Student: The target is the F5/8 type C domain of mouse lactadherin: CSTQLGMEGGAIADSQISASSVYMGFMGLQRWGPELARLYRTGIVNAWTASNYDSKPWIQVNLLRKMRVSGVMTQGASRAGRAEYLKTFKVAYSLDGRKFEFIQDESGGDKEFLGNLDNNSLKVNMFNPTLEAQYIKLYPVSCHRGCTLRFELLGC

The starting minibinder is: HILLANMSLAELRRYIRERADEVMRHIREVLREQGLDFDENMSPEQLEQFFDDLVAFVMNVSQEFPGMNFEEFLAYLRGALQQ

Structure prediction before any mutation:
């Protein structure tokens, strides 16, 4: 149960992806939207970035049905040659899109996953146990320069 | 005239930085014509972010219009800010 669910390949449509906020770039003319947060996406504007004023940023995927979700692969991005990425993040999941639970660590607190260390290297985090969810949210906690993300979900 | 699409990232950063005041004046003028103020109260960090965003915007636009020079970019920017 480690198949890519479709951020990179496109099986997850743009309409299935939403975010708490979107960084709009130069003069509001350049959208770093959640629909761009696809693993290995290329281009000058090729990732999601949360607004600088967002105190609790998140990005959400609606998988449209209950699925087993076994992990996440994250990547940062480059903005005009400068690296941006999530250093750490939390994951929440839901069956109905209203009641969300965070993945817990061994002590019963919300697990804070280690993210990326540069703009382009892949970081894989596996979920143990696997989740049963229709909705997955990633919550950046610590970011380098900007909360900028490309990712893929793993499951079946 | 120098085409923006022909510059490396390093060249473009330097070229745009040398002309940053001109870009700022252009934005101020366009917004003023619409009855809007341009908020230029930026910390050094905010200003660097603004500049990085400007460079990213120029890179993206110049890929779409590879024959564009700086004056044509300013005209493009005027049209974009008026929408």
């Amino acid at each position: 149960c480690s198949t890519q669910l479709g951020m990179e390949g496109g099986a997850i449509a743009d309409s299935q992806i939403s975010a708490s906020s979107v960084y709009m770039g130069f003069m509001g003319l350049q959208r770093w939207g959640p629909e761009l947060a696809r693993l290995y996406r290329t281009g000058i504007v090729n990732a999601w970035t949360a607004s600088n004023y967002d105190s609790k940023p998140w990005i959400q995927v609606n998988l449209l049905r209950k699925m087993r979700v076994s992990g996440v692969m994250t990547q940062g991005a480059s903005r005009a040659g400068r690296a941006e990425y999530l250093k750490t993040f939390k994951v929440a999941y839901s069956l109905d899109g209203r009641k969300f639970e965070f993945i817990q660590d061994e002590s019963g607190g919300d697990k804070e996953f280690l993210g990326n260390l540069d703009n382009n290297s892949l970081k894989v985090n596996m979920f143990n146990p696997t989740l049963e969810a229709q909705y997955i949210k990633l919550y950046p906690v610590s970011c380098h320069r900007g909360c900028t993300l490309r990712f893929e979900l793993l499951g079946c | 005239h120098i085409l923006l699409a022909n510059m490396s990232l390093a060249e473009l950063r330097r070229y745009i930085r040398e002309r940053a005041d001109e870009v700022m004046r252009h934005i101020r003028e366009v917004l003023r014509e619409q009855g809007l103020d341009f908020d230029e109260n930026m910390s050094p960090e905010q200003l660097e972010q603004f500049f990085d965003d400007l460079v990213a915007f120029v890179m993206n636009v110049s890929q779409e219009f590879p024959g564009m020079n700086f004056e044509e970019f300013l005209a493009y920017l005027r049209g974009a800010l008026q929408q």

Tutor: Every structure and every change in binding discussed here is predicted rather than measured.

Student: The first variant is Q49→A, in the binder's second helix, where the glutamine rests against target Y23. What happens?

Tutor: Predicted binding is essentially unchanged, so the starting design remains the baseline. Alanine makes no lasting contact with the target, which suggests that the glutamine's contact contributes little.

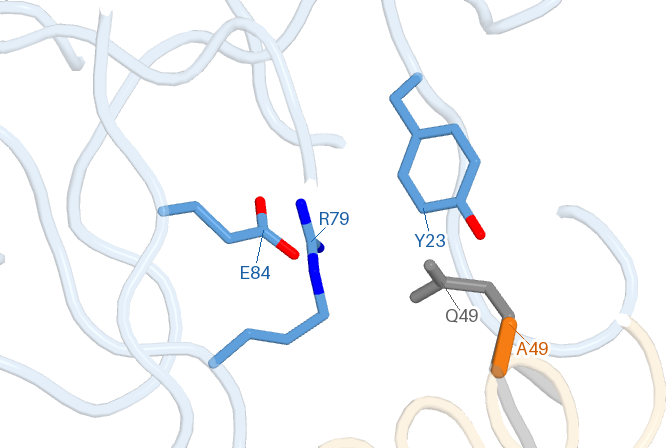
Q49→A near target Y23, R79 and E84, with the old side chain gray, the new one orange and target residues blue. Each close-up shows one of several predicted models, with close polar atoms joined by dashes; the text counts only contacts that most of the models share.

Student: On the same helix, binder F57 lies against target F26, L29 and Q30. What about F57→W?

Tutor: It is disfavored by the calculation and dropped. Tryptophan touches the same three residues, but binder I27 loses target M27 and binder V55 loses target A80, while binder E48 gains a salt bridge to target R82. The bulkier ring may shift the fit.

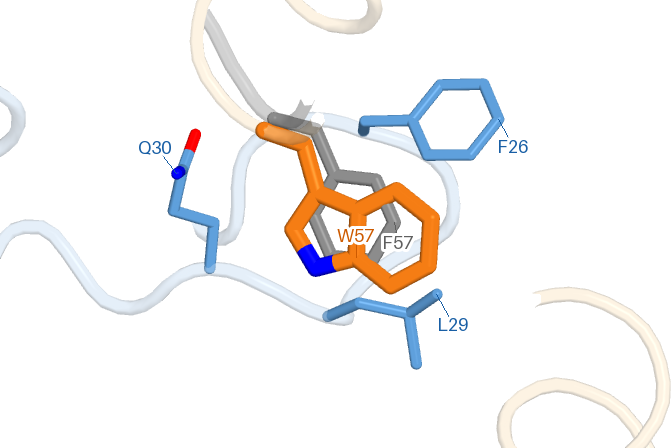
F57→W with target F26, L29 and Q30.

Student: And F57→Y, against those same residues?

Tutor: Predicted binding is slightly stronger, and this becomes the baseline. Tyrosine preserves the single ring and all three partners, so the contacts do not explain the small gain.

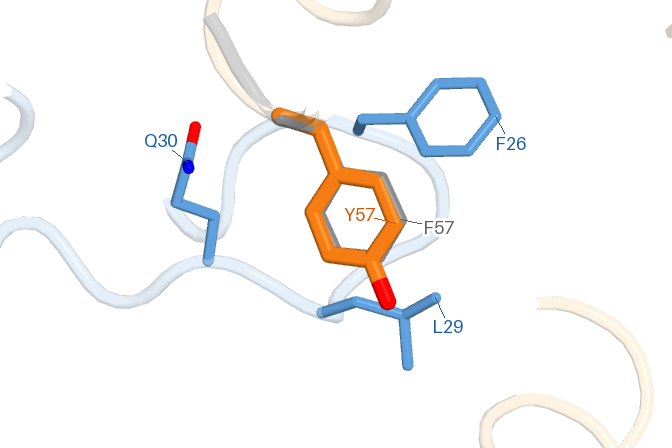
F57→Y with target F26, L29 and Q30.

Student: A helical turn along, binder N60 touches target I44. How does N60→D fare?

Tutor: The calculation shows no real preference, so asparagine stays. Aspartate, similar in size, still touches I44. Elsewhere, binder E48 gains a salt bridge to target R82, and binder V55 loses target A80.

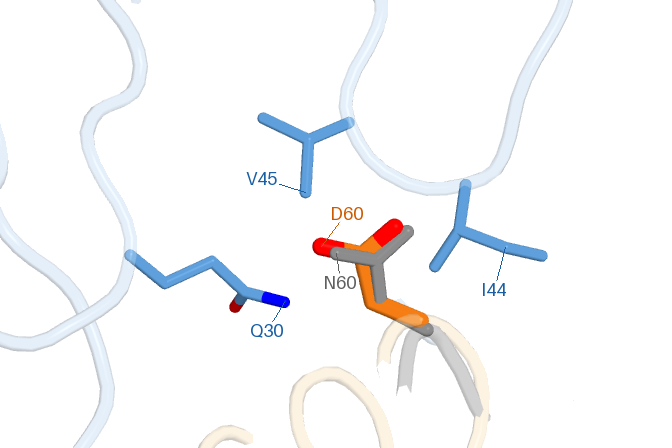
N60→D with target Q30, I44 and V45.

Student: Binder F50, also in the second helix, sits against target F26 and M27. What does F50→T do?

Tutor: Predicted binding is weaker, and phenylalanine is retained. Threonine reaches only F26, although binder Q63 picks up target I44. A small, polar side chain probably covers this hydrophobic pair less well.

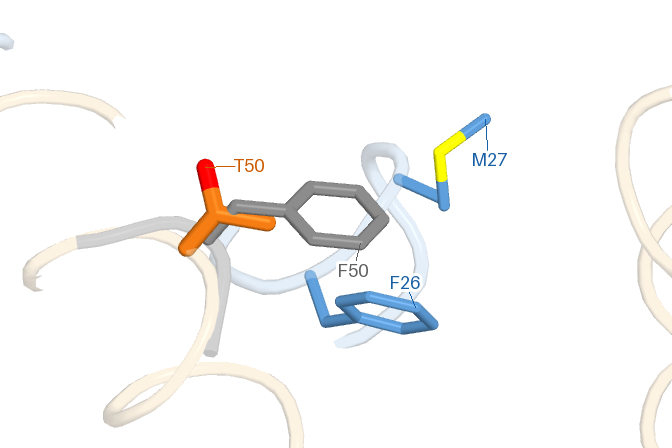
F50→T with target F26 and M27.

Student: Binder A56, in that helix, hydrogen-bonds through its backbone to target Q30. What about A56→N?

Tutor: This substitution is favored by the calculation and joins Y57 in the baseline. The Q30 bond drops out, but asparagine hydrogen-bonds to the backbone of target I44 and A80 and leans on target R79. Its amide seems to tie two target loop segments together, which a methyl group cannot do.

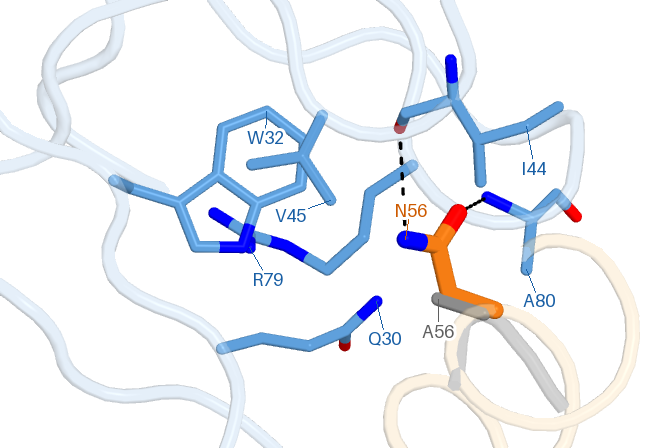
A56→N with target Q30, W32, I44, V45, R79 and A80.

Student: With that asparagine bonded to target I44 and A80, what follows from N56→T?

Tutor: It is computed to be slightly unfavorable, so N56 stays. Threonine bonds only to the A80 backbone, perhaps being too short to span both sites. Binder D52 gains contact with target A80, while binder V55 and N60 lose their packing.

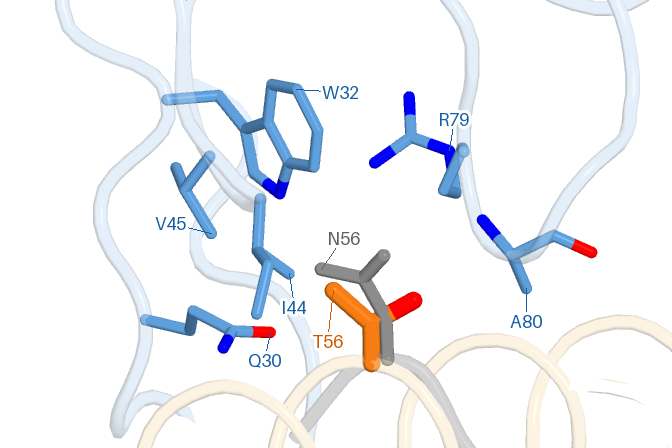
N56→T with target Q30, W32, I44, V45, R79 and A80.

Student: In this baseline, binder Q49 hydrogen-bonds to target Y23 and N52. How about Q49→R?

Tutor: Predicted binding is about the same, and glutamine stays. Arginine forms a salt bridge with target E84 and bonds to the backbone of target R145. Binder D52 also pairs with R145, and binder N56 bonds to target Q30. Losing the old bonds and approaching the positive target R79 may cancel these gains.

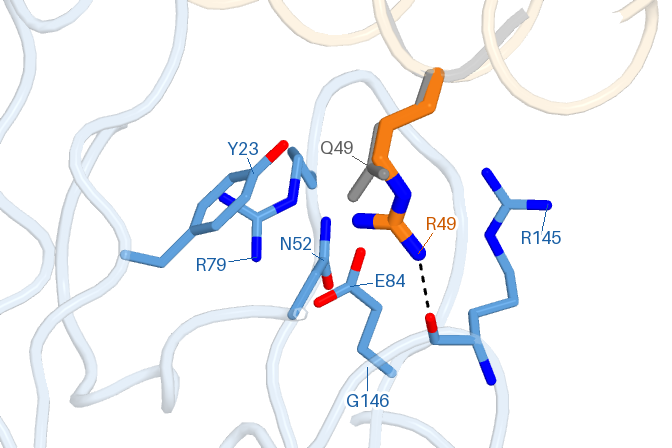
Q49→R with target Y23, N52, R79, E84, R145 and G146.

Student: Binder D53, in the second helix, hydrogen-bonds to target Y23, nestles against Y23, G25 and F26, and here forms a salt bridge with target R79. What does D53→Y do?

Tutor: Predicted binding is far weaker, so aspartate stays. The binder can no longer be placed reliably, leaving its new contacts unknown. A large, neutral ring plausibly disrupts a snug polar site.

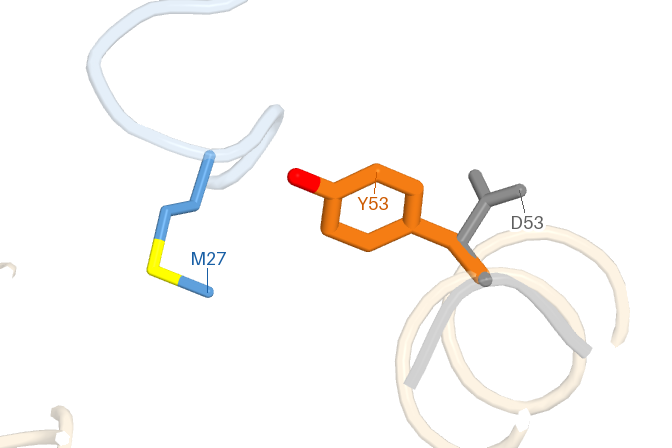
D53→Y near target M27, with the old binder laid onto the new pose.

Student: Binder F38, in a loop, touches target M27. What about F38→M?

Tutor: That variant is computed to be unfavorable and is set aside. The new methionine only grazes M27. A flexible chain may offer less support than a broad, rigid ring.

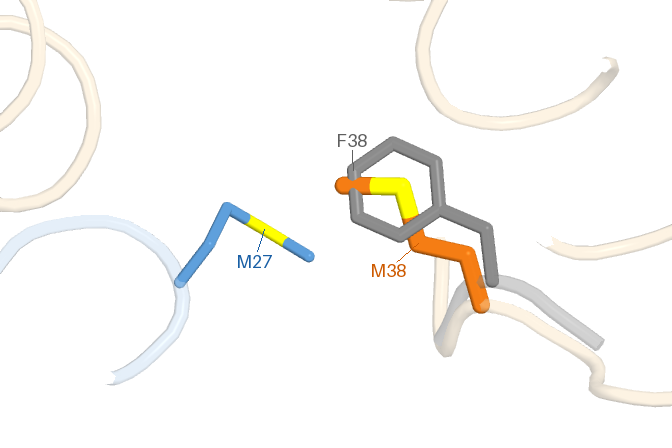
F38→M with target M27.

Student: Back at binder D53, with its target partners Y23, G25, F26 and R79, how does D53→V fare?

Tutor: It is heavily disfavored by the calculation, and the baseline stands. Again, no trustworthy bound arrangement emerges. Since small and large replacements both do poorly, the aspartate's charge and hydrogen bonding probably matter beyond its size.

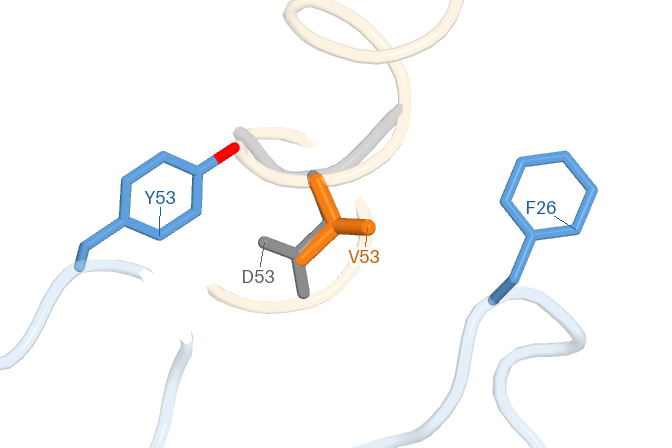
D53→V near the target's F26 and Y53, with the old binder laid onto the new pose.

Student: In the first helix, binder I27 meets target F26 and M27. What happens with I27→V?

Tutor: Predicted binding hardly moves, and isoleucine stays. Valine keeps M27 but loses F26, perhaps at little cost because several other binder residues surround that ring.

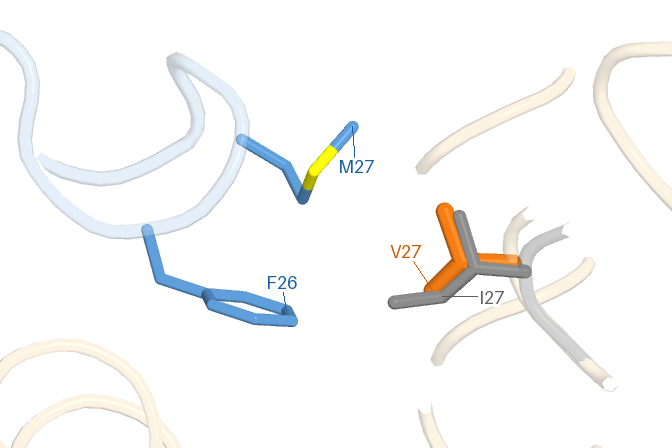
I27→V with target F26 and M27.

Student: Binder N60 still rests on target I44. What about N60→E?

Tutor: It is computed to be slightly favorable and enters the baseline. Glutamate keeps I44 and adds a hydrogen bond to target Q30, possibly because it reaches farther than asparagine or aspartate. Binder N56 also gains a backbone bond to Q30, and both it and binder M59 settle against target A80.

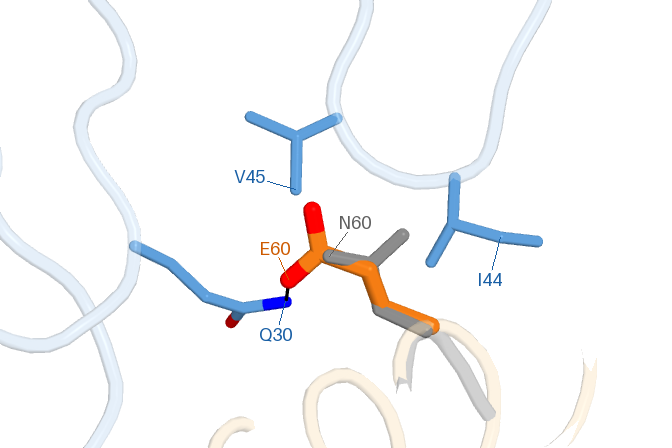
N60→E with target Q30, I44 and V45.

Student: Binder R28, in the first helix, has no persistent target contact. What does R28→Y do?

Tutor: The calculation is indifferent, so arginine stays. Tyrosine does not engage the target either. Binder R13 and N56 lose their packing against target A80, and binder F50 loses target M27, without an evident penalty.

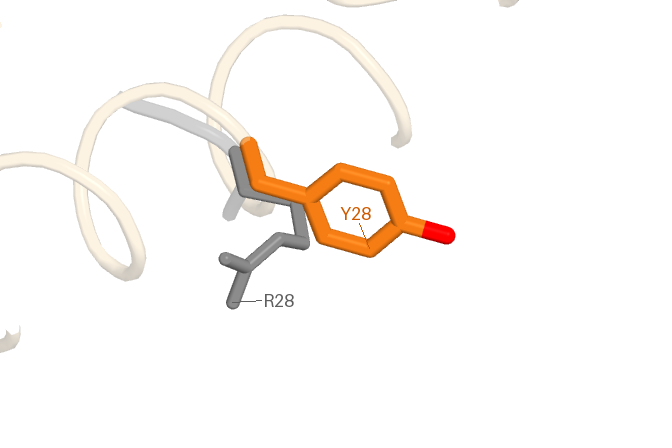
R28→Y, with no target residue close enough to be drawn.

Student: Binder N56 now hydrogen-bonds to target Q30, I44 and A80 and lies against target R79 and A80. How about N56→L?

Tutor: Predicted binding is weaker, and asparagine is kept. Leucine retains the backbone bond to Q30 and touches I44, R79 and A80, but its side chain cannot hydrogen-bond. Binder L9, R13 and V55 also lose their packing against target A80. New salt bridges from binder E48 to target R82 and R145, and a bond from binder Q49 to target N52, apparently fail to compensate. The site seems to need polar bonding as well as filling.

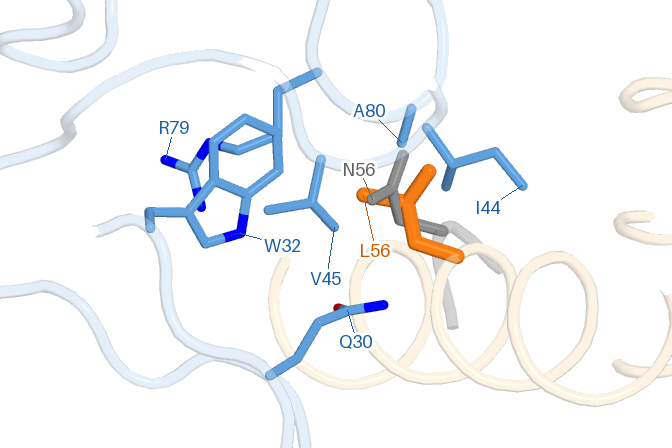
N56→L with target Q30, W32, I44, V45, R79 and A80.

Student: Which design is best overall?

Tutor: The one carrying A56→N/F57→Y/N60→E. Its predicted binding is far stronger than the starting design's, and its interface is modelled with confidence. Its sequence is: HILLANMSLAELRRYIRERADEVMRHIREVLREQGLDFDENMSPEQLEQFFDDLVNYVMEVSQEFPGMNFEEFLAYLRGALQQ

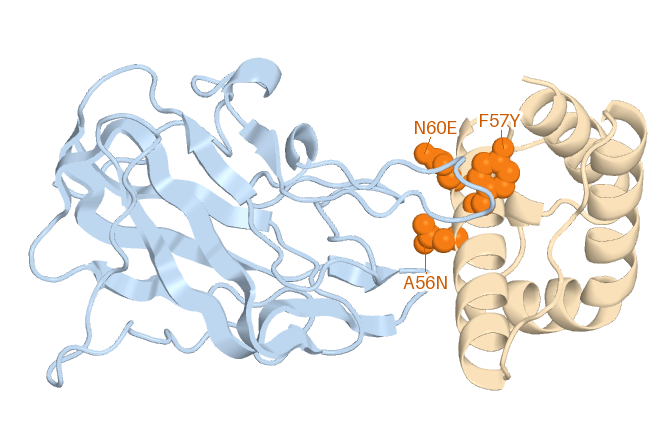
The final complex, with the target pale blue, the binder pale orange and the side chains from A56→N/F57→Y/N60→E as orange spheres.

Student: What does this target want from a binder?

Tutor: The predictions favor a hydrophobic cradle around the target loop bearing F26, M27 and L29, built from binder I27, F38, F50, L54, Y57, L77, A80 and L81. They prefer phenylalanine to the alternatives tried at binder 38 and 50, and a single ring at 57, with tyrosine slightly ahead.

Beside that cradle, they favor specific polar side chains. Aspartate at binder 53, bonding to target Y23, is the most sensitive to replacement of those tested. Asparagine at 56 links the backbone of target I44 and A80, and glutamate at 60, reaching target Q30, adds a little. Binder R13 bonds to target A80 and binder D52 pairs with target R82, though neither is tested directly.

The calculation argues against replacing binder D53, shrinking F50, or placing methionine at 38, tryptophan at 57 or leucine at 56, where threonine also costs a little. The substitutions at binder 27, 28 and 49 make little difference, even with added salt bridges, so extra contacts alone do not ensure stronger predicted binding.